# Nanobody substitutions against a TNT 1-94 Pol polyprotein

The binder covers a surface where an exposed strand, bearing both charged and hydrophobic side chains, lies beside a group of helices. This surface belongs to the retrovirus-related Pol polyprotein from transposon TNT 1-94 of Pentapetalae, and the sequence used may be one domain of it.

Target: MSSYKFDIDKFNGSNDFTLWKLKMKAVLVHQGCAAALEAADKLRITMTDDEKKAMLEKAHSLILLSLTDEVLREVSEETTAAGMWKMLEDKFP

Starting nanobody: DVQLVESGGGLVQPGGSLRLSCAYSGSGYRVDIVDWYRQAPGKERELVAGIRRYRSGRADSTNYADSVKGRFTISRDSAKNTVYLQMNSLKPEDTAVYYCNAWVSRDGRVSSYWGQGTQVTVSS

Co-folded model of the target and the binder:
Amino acid sequence: MSSYKFDIDKFNGSNDFTLWKLKMKAVLVHQGCAAALEAADKLRITMTDDEKKAMLEKAHSLILLSLTDEVLREVSEETTAAGMWKMLEDKFP
Amino acid sequence: DVQLVESGGGLVQPGGSLRLSCAYSGSGYRVDIVDWYRQAPGKERELVAGIRRYRSGRADSTNYADSVKGRFTISRDSAKNTVYLQMNSLKPEDTAVYYCNAWVSRDGRVSSYWGQGTQVTVSS
């Protein structure tokens, strides 16, 4: 587990979406929850239900935290990290 | 910068209780995600409990490691800028240094911070 400090700009709809995605993926990898962006059947077979839930919720919260209110409002109905990520990609090519 | 200070650790007998505090300095910050981790000697740091705030007006979401579920409770007092970990029914296997980790929202940015840790020792 790393003690590195992360510091990133929120995605506001106008800044570099590709760069924001790269930074966000790095955060998710470092936090051990990048798998939350994959299909559910790709999760490790040895994870307990509580471990899966915690990982999925943390990823969703990290993505949500990294969006300005304006962008969040457009994707807020997505309750999963993967759903929110896909909706962002659909809305911001 | 935000500083996190853990406190409330100590020596306690099996079956006892402790309440850890993670206080973050400053005002005007939004602290959105706080996790408690622990690390026993010779072991990897592991997640113990987390608390997450969604949007304003929503109840916080919490999660726990299986090994502490039903015994530990994480909570937040936003007026005091503090997250607590109430630890009940403590066991020798809970002996570790406990760290808090926070994700903070400020001025269009998001940042992570770690505290220095507080020692918890459960010994008969």
């Amino acid at each position: 587990m790393s003690s590195y400090k992360f510091d990133i700009d929120k995605f506001n709809g106008s800044n570099d979406f590709t760069l924001w995605k790269l930074k966000m993926k790095a955060v998710l990898v470092h936090q051990g929850c990048a798998a939350a962006l994959e299909a559910a059947d790709k999760l490790r077979i040895t994870m307990t239900d509580d471990e899966k839930k915690a990982m999925l919720e943390k990823a969703h919260s990290l993505i949500l935290l990294s969006l300005t209110d304006e962008v969040l409002r457009e994707v807020s109905e997505e309750t999963t990290a993967a759903g929110m990520w896909k909706m962002l990609e659909d809305k911001f090519p | 910068d935000v500083q996190l200070v853990e406190s409330g650790g100590g020596l306690v007998q099996p079956g006892g209780s402790l309440r850890l505090s993670c206080a973050y300095s400053g005002s005007g910050y939004r602290v959105d995600i706080v996790d408690w981790y622990r690390q026993a000697p010779g072991k990897e740091r592991e997640l113990v409990a987390g608390i997450r705030r969604y949007r304003s007006g929503r109840a916080d979401s919490t999660n726990y490691a299986d090994s502490v579920k039903g015994r530990f409770t994480i909570s937040r007092d936003s007026a005091k800028n503090t997250v607590y970990l109430q630890m009940n029914s403590l066991k020798p296997e809970d002996t570790a240094v406990y760290y808090c980790n926070a994700w903070v929202s400020r001025d269009g940015r998001v940042s992570s911070y770690w505290g220095q840790g507080t020692q918890v020792t459960v010994s008969s």

All structures and binding outcomes here are computed, and none was measured. Numbering runs sequentially along each chain rather than by an antibody scheme, and residues are the binder's unless marked as the target's. Each variant is made from and compared with the incumbent, the best design so far. Only favorable variants are carried forward.

## S105→N / S112→A

What happens when two CDR3 serines become asparagine and alanine?

Prediction: The pair is computed to be unfavorable. N105 still hydrogen-bonds to target K10. A112 keeps its backbone pairing with target F6 but lacks the hydroxyl that also bonded to that backbone, which may explain the cost.

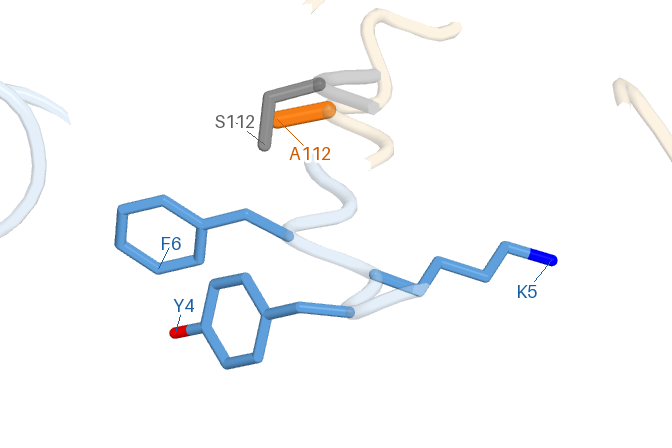
S112→A, with the old side chain gray, the new one orange and target Y4, K5 and F6 blue. Each close-up shows one of several predicted models, with close polar atoms joined by dashes; a bond that most other predictions lack is treated as absent in the text.

## Y54→R / R109→S

What if CDR2 gains an arginine while CDR3 gives one up?

Prediction: Computed binding is about the same. Position 54 goes from marginal contact to nothing steady. S109 gives up arginine's salt bridges to target D7 and D9, suggesting that they are dispensable in this setting.

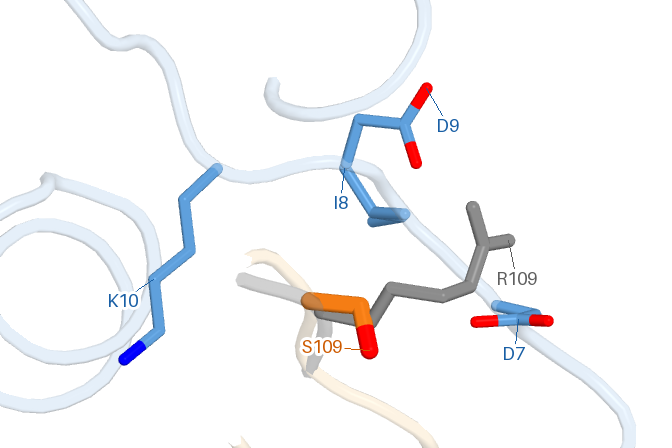
R109→S beside target D7, I8, D9 and K10.

## R52→V / R109→M

How do hydrophobic replacements for arginines in CDR2 and CDR3 fare?

Prediction: They are computed to be unfavorable. V52 loses the salt bridge and packing with target E57 and only grazes target S61. M109 lies along the target strand without salt bridges. Since serine was tolerated at 109, short valine is the likelier cause.

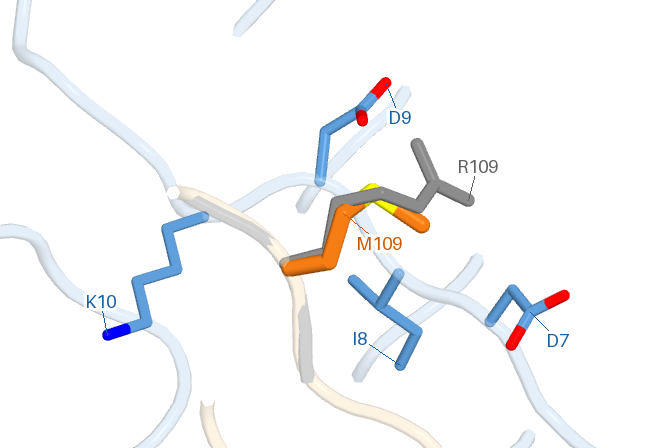
R109→M beside target D7, I8, D9 and K10.

## G108→V / S112→N

What comes of enlarging two small CDR3 residues?

Prediction: The change is computed to be neutral. V108 and N112 preserve the backbone pairing with target K10 and F6, respectively. Serine's side-chain bond to target F6 disappears, while the R106 backbone gains a bond to target K10, perhaps compensating.

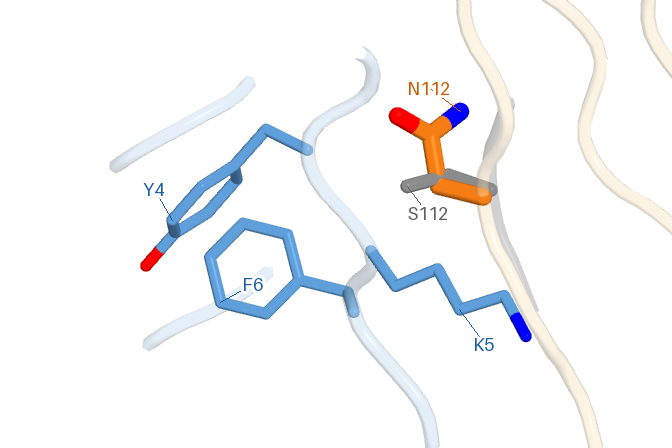
S112→N beside target Y4, K5 and F6.

## G108→L / S112→N

And if leucine at 108 accompanies that asparagine?

Prediction: This combination is computed to be unfavorable. The binder adopts another pose, and both positions lose their pairing with the target strand. Only leucine distinguishes this variant from the previous one, so its extra bulk may be responsible.

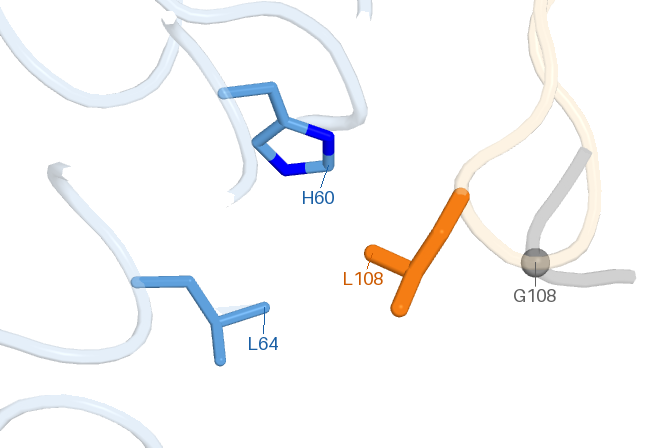
G108→L near target H60 and L64, with the old binder laid onto the new pose.

## R52→I / S111→F

What do isoleucine in CDR2 and phenylalanine in CDR3 do?

Prediction: Modelled binding hardly changes. I52 loses the salt bridge but, unlike valine, still rests against target E57 and S61. F111 stays against target D7 without serine's hydrogen bond. Packing may matter more than charge at 52.

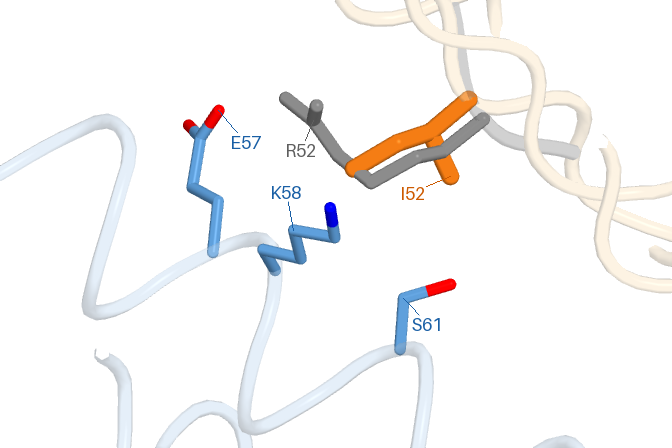
R52→I beside target E57, K58 and S61.

## R52→L / G108→T

How does leucine in CDR2 combine with threonine in CDR3?

Prediction: Together they are computed to be favorable, and the variant becomes the incumbent. L52 lies against target E57 without the salt bridge. T108 retains the backbone pairing with target K10, to which the R106 backbone now also bonds. Threonine's preference for extended backbones may help, though neither substitution is isolated.

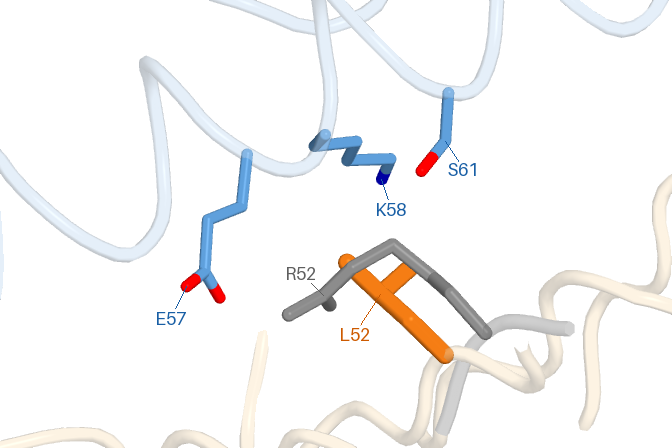
R52→L beside target E57, K58 and S61.

## W103→I / S112→N

What if CDR3's tryptophan shrinks while 112 takes asparagine?

Prediction: The result is computed to be favorable, and both substitutions join the incumbent. I103 keeps tryptophan's contacts with target F6 and L62 but leaves target V27 and Q31. N112 extends serine's hydrogen bonding from target F6 to Y4 and K5. Asparagine did not do this alongside W103, so the smaller isoleucine may give it room.

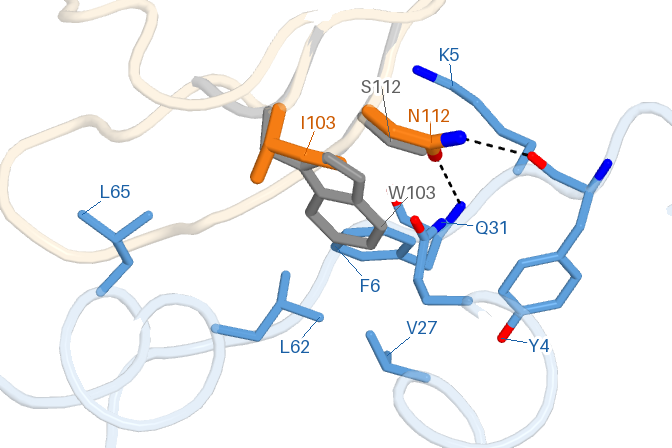
W103→I / S112→N among target Y4, K5, F6, V27, Q31, L62 and L65.

## D35→R / R109→Q

What follows a charge reversal in CDR1 and a neutral amide in CDR3?

Prediction: The variant is computed to be strongly unfavorable. No reliable pose emerges, so its contacts cannot be read. D35 had formed a salt bridge with target K58, and R109 with target D7 and D9. Repulsion between R35 and that lysine is a plausible cause.

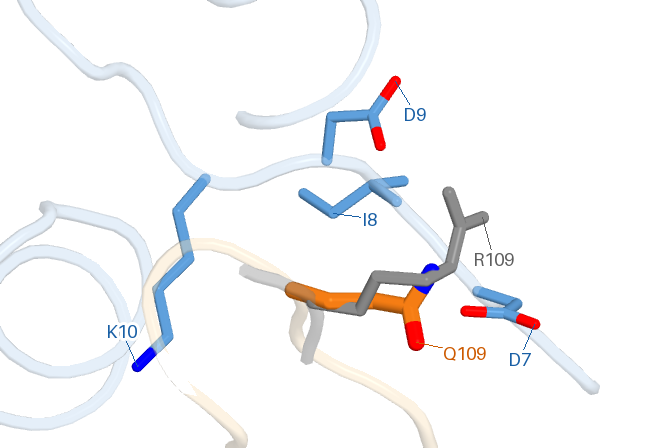
R109→Q near target D7, I8, D9 and K10, with the variant laid onto the earlier pose.

## D32→Y / R109→D

How do tyrosine in CDR1 and aspartate in CDR3 fare?

Prediction: They are computed to be highly unfavorable. In an altered pose, position 32 leaves target L65 for target L22, K23 and A26, while D109 has no lasting contact. Target D7 and D9, formerly arginine's partners, probably repel the aspartate.

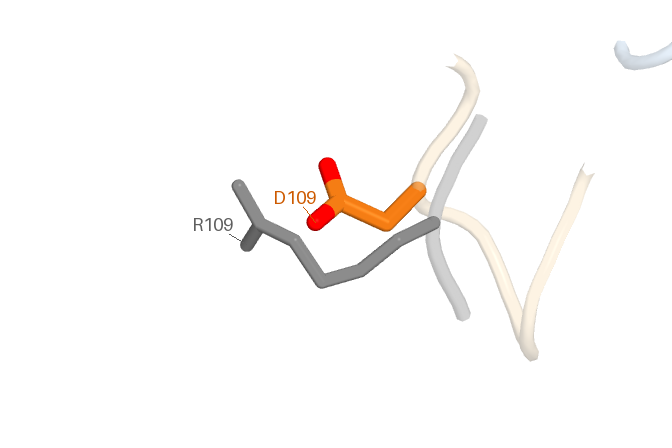
R109→D, with the old binder laid onto the new pose and no target residue close enough to draw.

## R55→F / N112→L

What if two polar side chains, in CDR2 and CDR3, turn hydrophobic?

Prediction: The exchange is computed to be unfavorable. F55 trades a salt bridge with target D69 for contact with target L64 and L65. L112 keeps the backbone pairing and reaches target V27 and Q31, but loses asparagine's other hydrogen bonds. The added packing apparently cannot repay these polar losses.

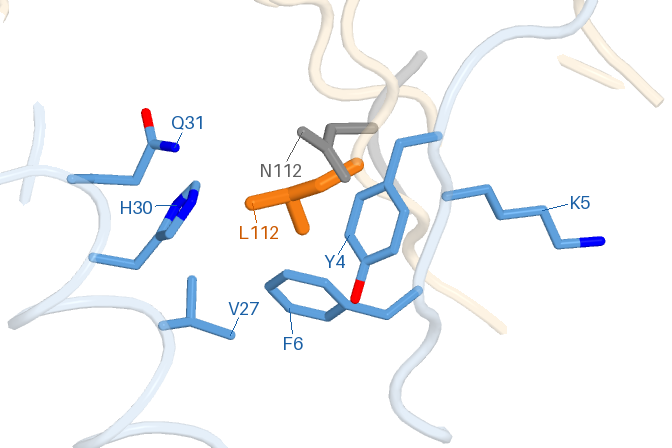
N112→L among target Y4, K5, F6, V27, H30 and Q31.

## I103→W / T108→G

What happens when two CDR3 positions regain their starting residues?

Prediction: Reverting is computed to be unfavorable. W103 reaches target V27 again and hydrogen-bonds to target Q31, but V110 loses contact with target F6. G108 still pairs with target K10, although R106 loses its bond there. Either substitution could carry the cost.

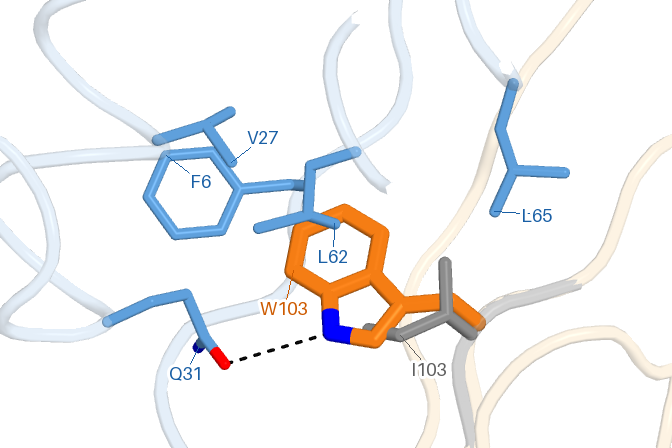
I103→W among target F6, V27, Q31, L62 and L65.

## R55→Y / I103→W

And if that tryptophan comes with tyrosine in CDR2?

Prediction: This too is computed to be unfavorable. Y55 touches target L64 in place of the salt bridge to target D69. W103 makes its wider contacts, and V110 again loses target F6. Tryptophan may crowd its neighbors, though it is never changed alone.

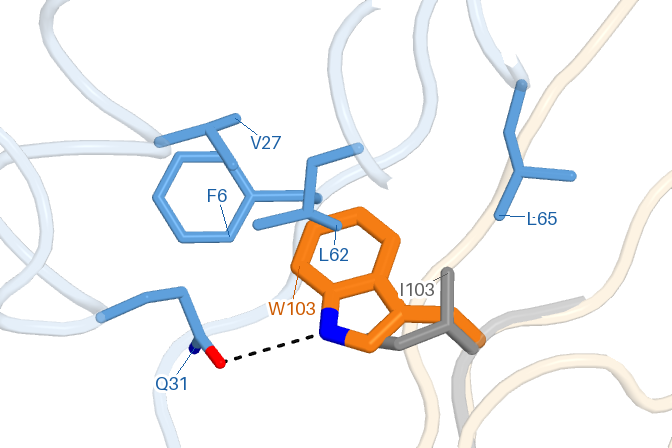
I103→W beside target F6, V27, Q31, L62 and L65.

## V110→I / N112→D

What do an extra carbon and a negative charge do in CDR3?

Prediction: Their net effect is computed to be neutral. I110 adds target L65 to valine's contacts. D112 keeps the hydrogen bonds to target F6 but drops those to target Y4 and K5. Gain and loss may cancel.

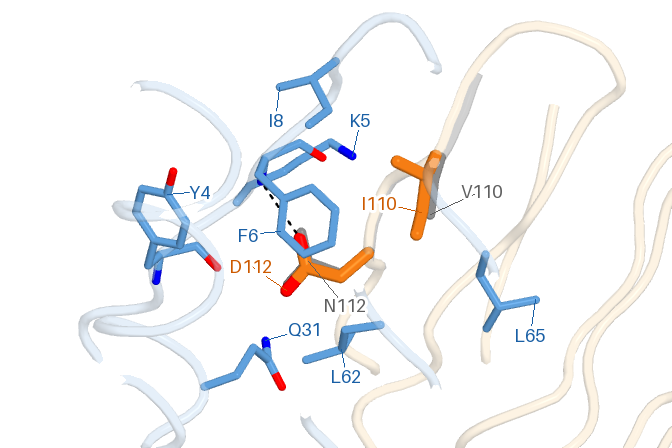
V110→I / N112→D among target Y4, K5, F6, I8, Q31, L62 and L65.

## R58→K / R106→H

What if lysine and histidine replace arginines in CDR2 and CDR3?

Prediction: Computed binding stays about level. R58 only brushed target E57, and the lysine has no steady partner. H106 still bonds to target K10 through its backbone, which probably makes the side chain less important.

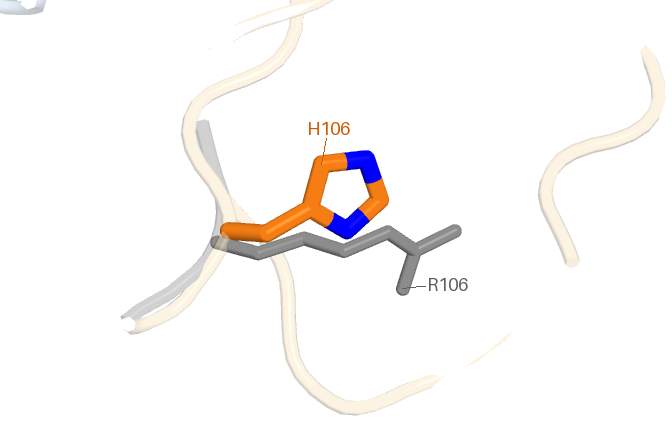
R106→H, with no target residue near enough to draw.

## S105→T / V110→I

How does CDR3 respond when two side chains each grow by one carbon?

Prediction: The pair is computed to be favorable and enters the incumbent. T105 exchanges serine's hydrogen bond to target K10 for packing against target K10 and L65, while the D107 backbone picks up a bond to that lysine. I110 keeps target I8 and S66 and trades target F6 for L65. Both substitutions may help bury this leucine.

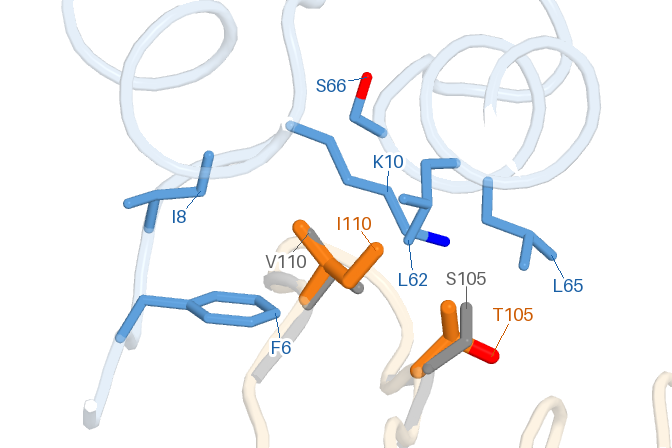
S105→T / V110→I among target F6, I8, K10, L62, L65 and S66.

## D32→Y / R58→H

What does tyrosine in CDR1 do alongside histidine in CDR2?

Prediction: The variant is computed to be neutral. Y32 rests on target L65 as aspartate did, and position 58 loses only a glancing contact. This tolerance points to R109→D as the likelier cause of the earlier large loss with Y32.

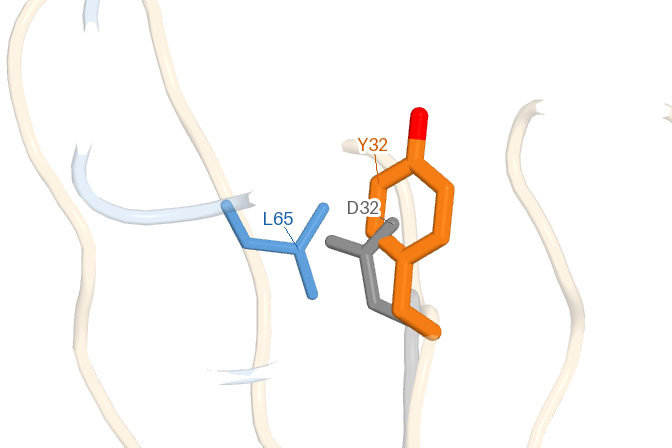
D32→Y beside target L65.

## D107→W / N112→L

What comes of placing tryptophan and leucine in CDR3?

Prediction: The outcome is computed to be strongly unfavorable. W107 loses the backbone bond to target K10 and scarcely meets it. L112 again exchanges hydrogen bonds along the strand for contact with target V27 and Q31. Disturbing both ends of the paired segment may explain the size of the loss.

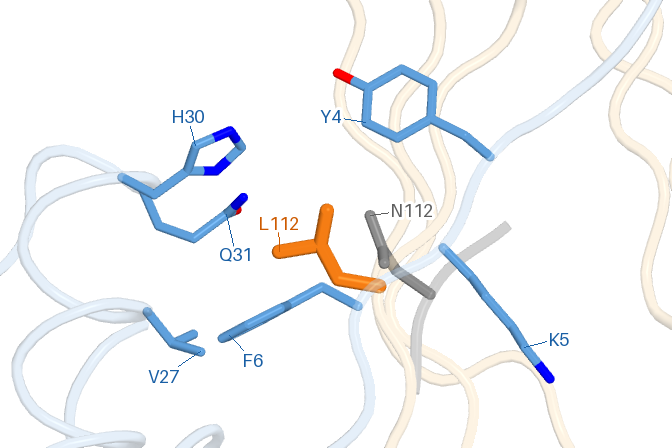
N112→L beside target Y4, K5, F6, V27, H30 and Q31.

## R52→L / W103→I / S105→T / G108→T / V110→I / S112→N

The last incumbent is the best design overall, and is predicted to bind far better than the start.

Final nanobody: DVQLVESGGGLVQPGGSLRLSCAYSGSGYRVDIVDWYRQAPGKERELVAGILRYRSGRADSTNYADSVKGRFTISRDSAKNTVYLQMNSLKPEDTAVYYCNAIVTRDTRISNYWGQGTQVTVSS

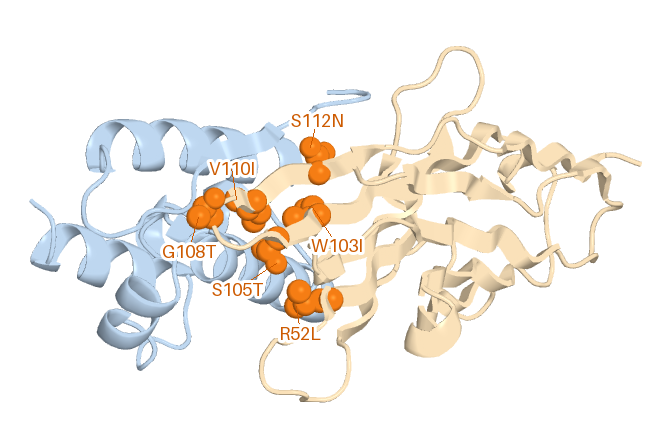
The whole final complex, with the target pale blue, the binder pale orange and side chains that differ from the start as orange spheres.

## What this target wants from a binder

The predictions favor a CDR3 whose backbone at 108, 110 and 112 pairs with target K10, I8 and F6. Threonine suits 108, and asparagine at 112 adds hydrogen bonds when accompanied by I103. Compact branched side chains, I103, T105 and I110, cover the hydrophobic patch of target F6, I8, L62 and L65. Against the helices, the favored design has leucine at 52 and keeps hydrophobic I33 and acidic D35 near target K58.

Because substitutions came in pairs, individual preferences remain inferences. The predictions argue against leucine at 108 or 112, a return to tryptophan at 103, valine at 52 and aromatic rings at 55. They also warn against placing like charges face to face, as with arginine at 35 or aspartate at 109.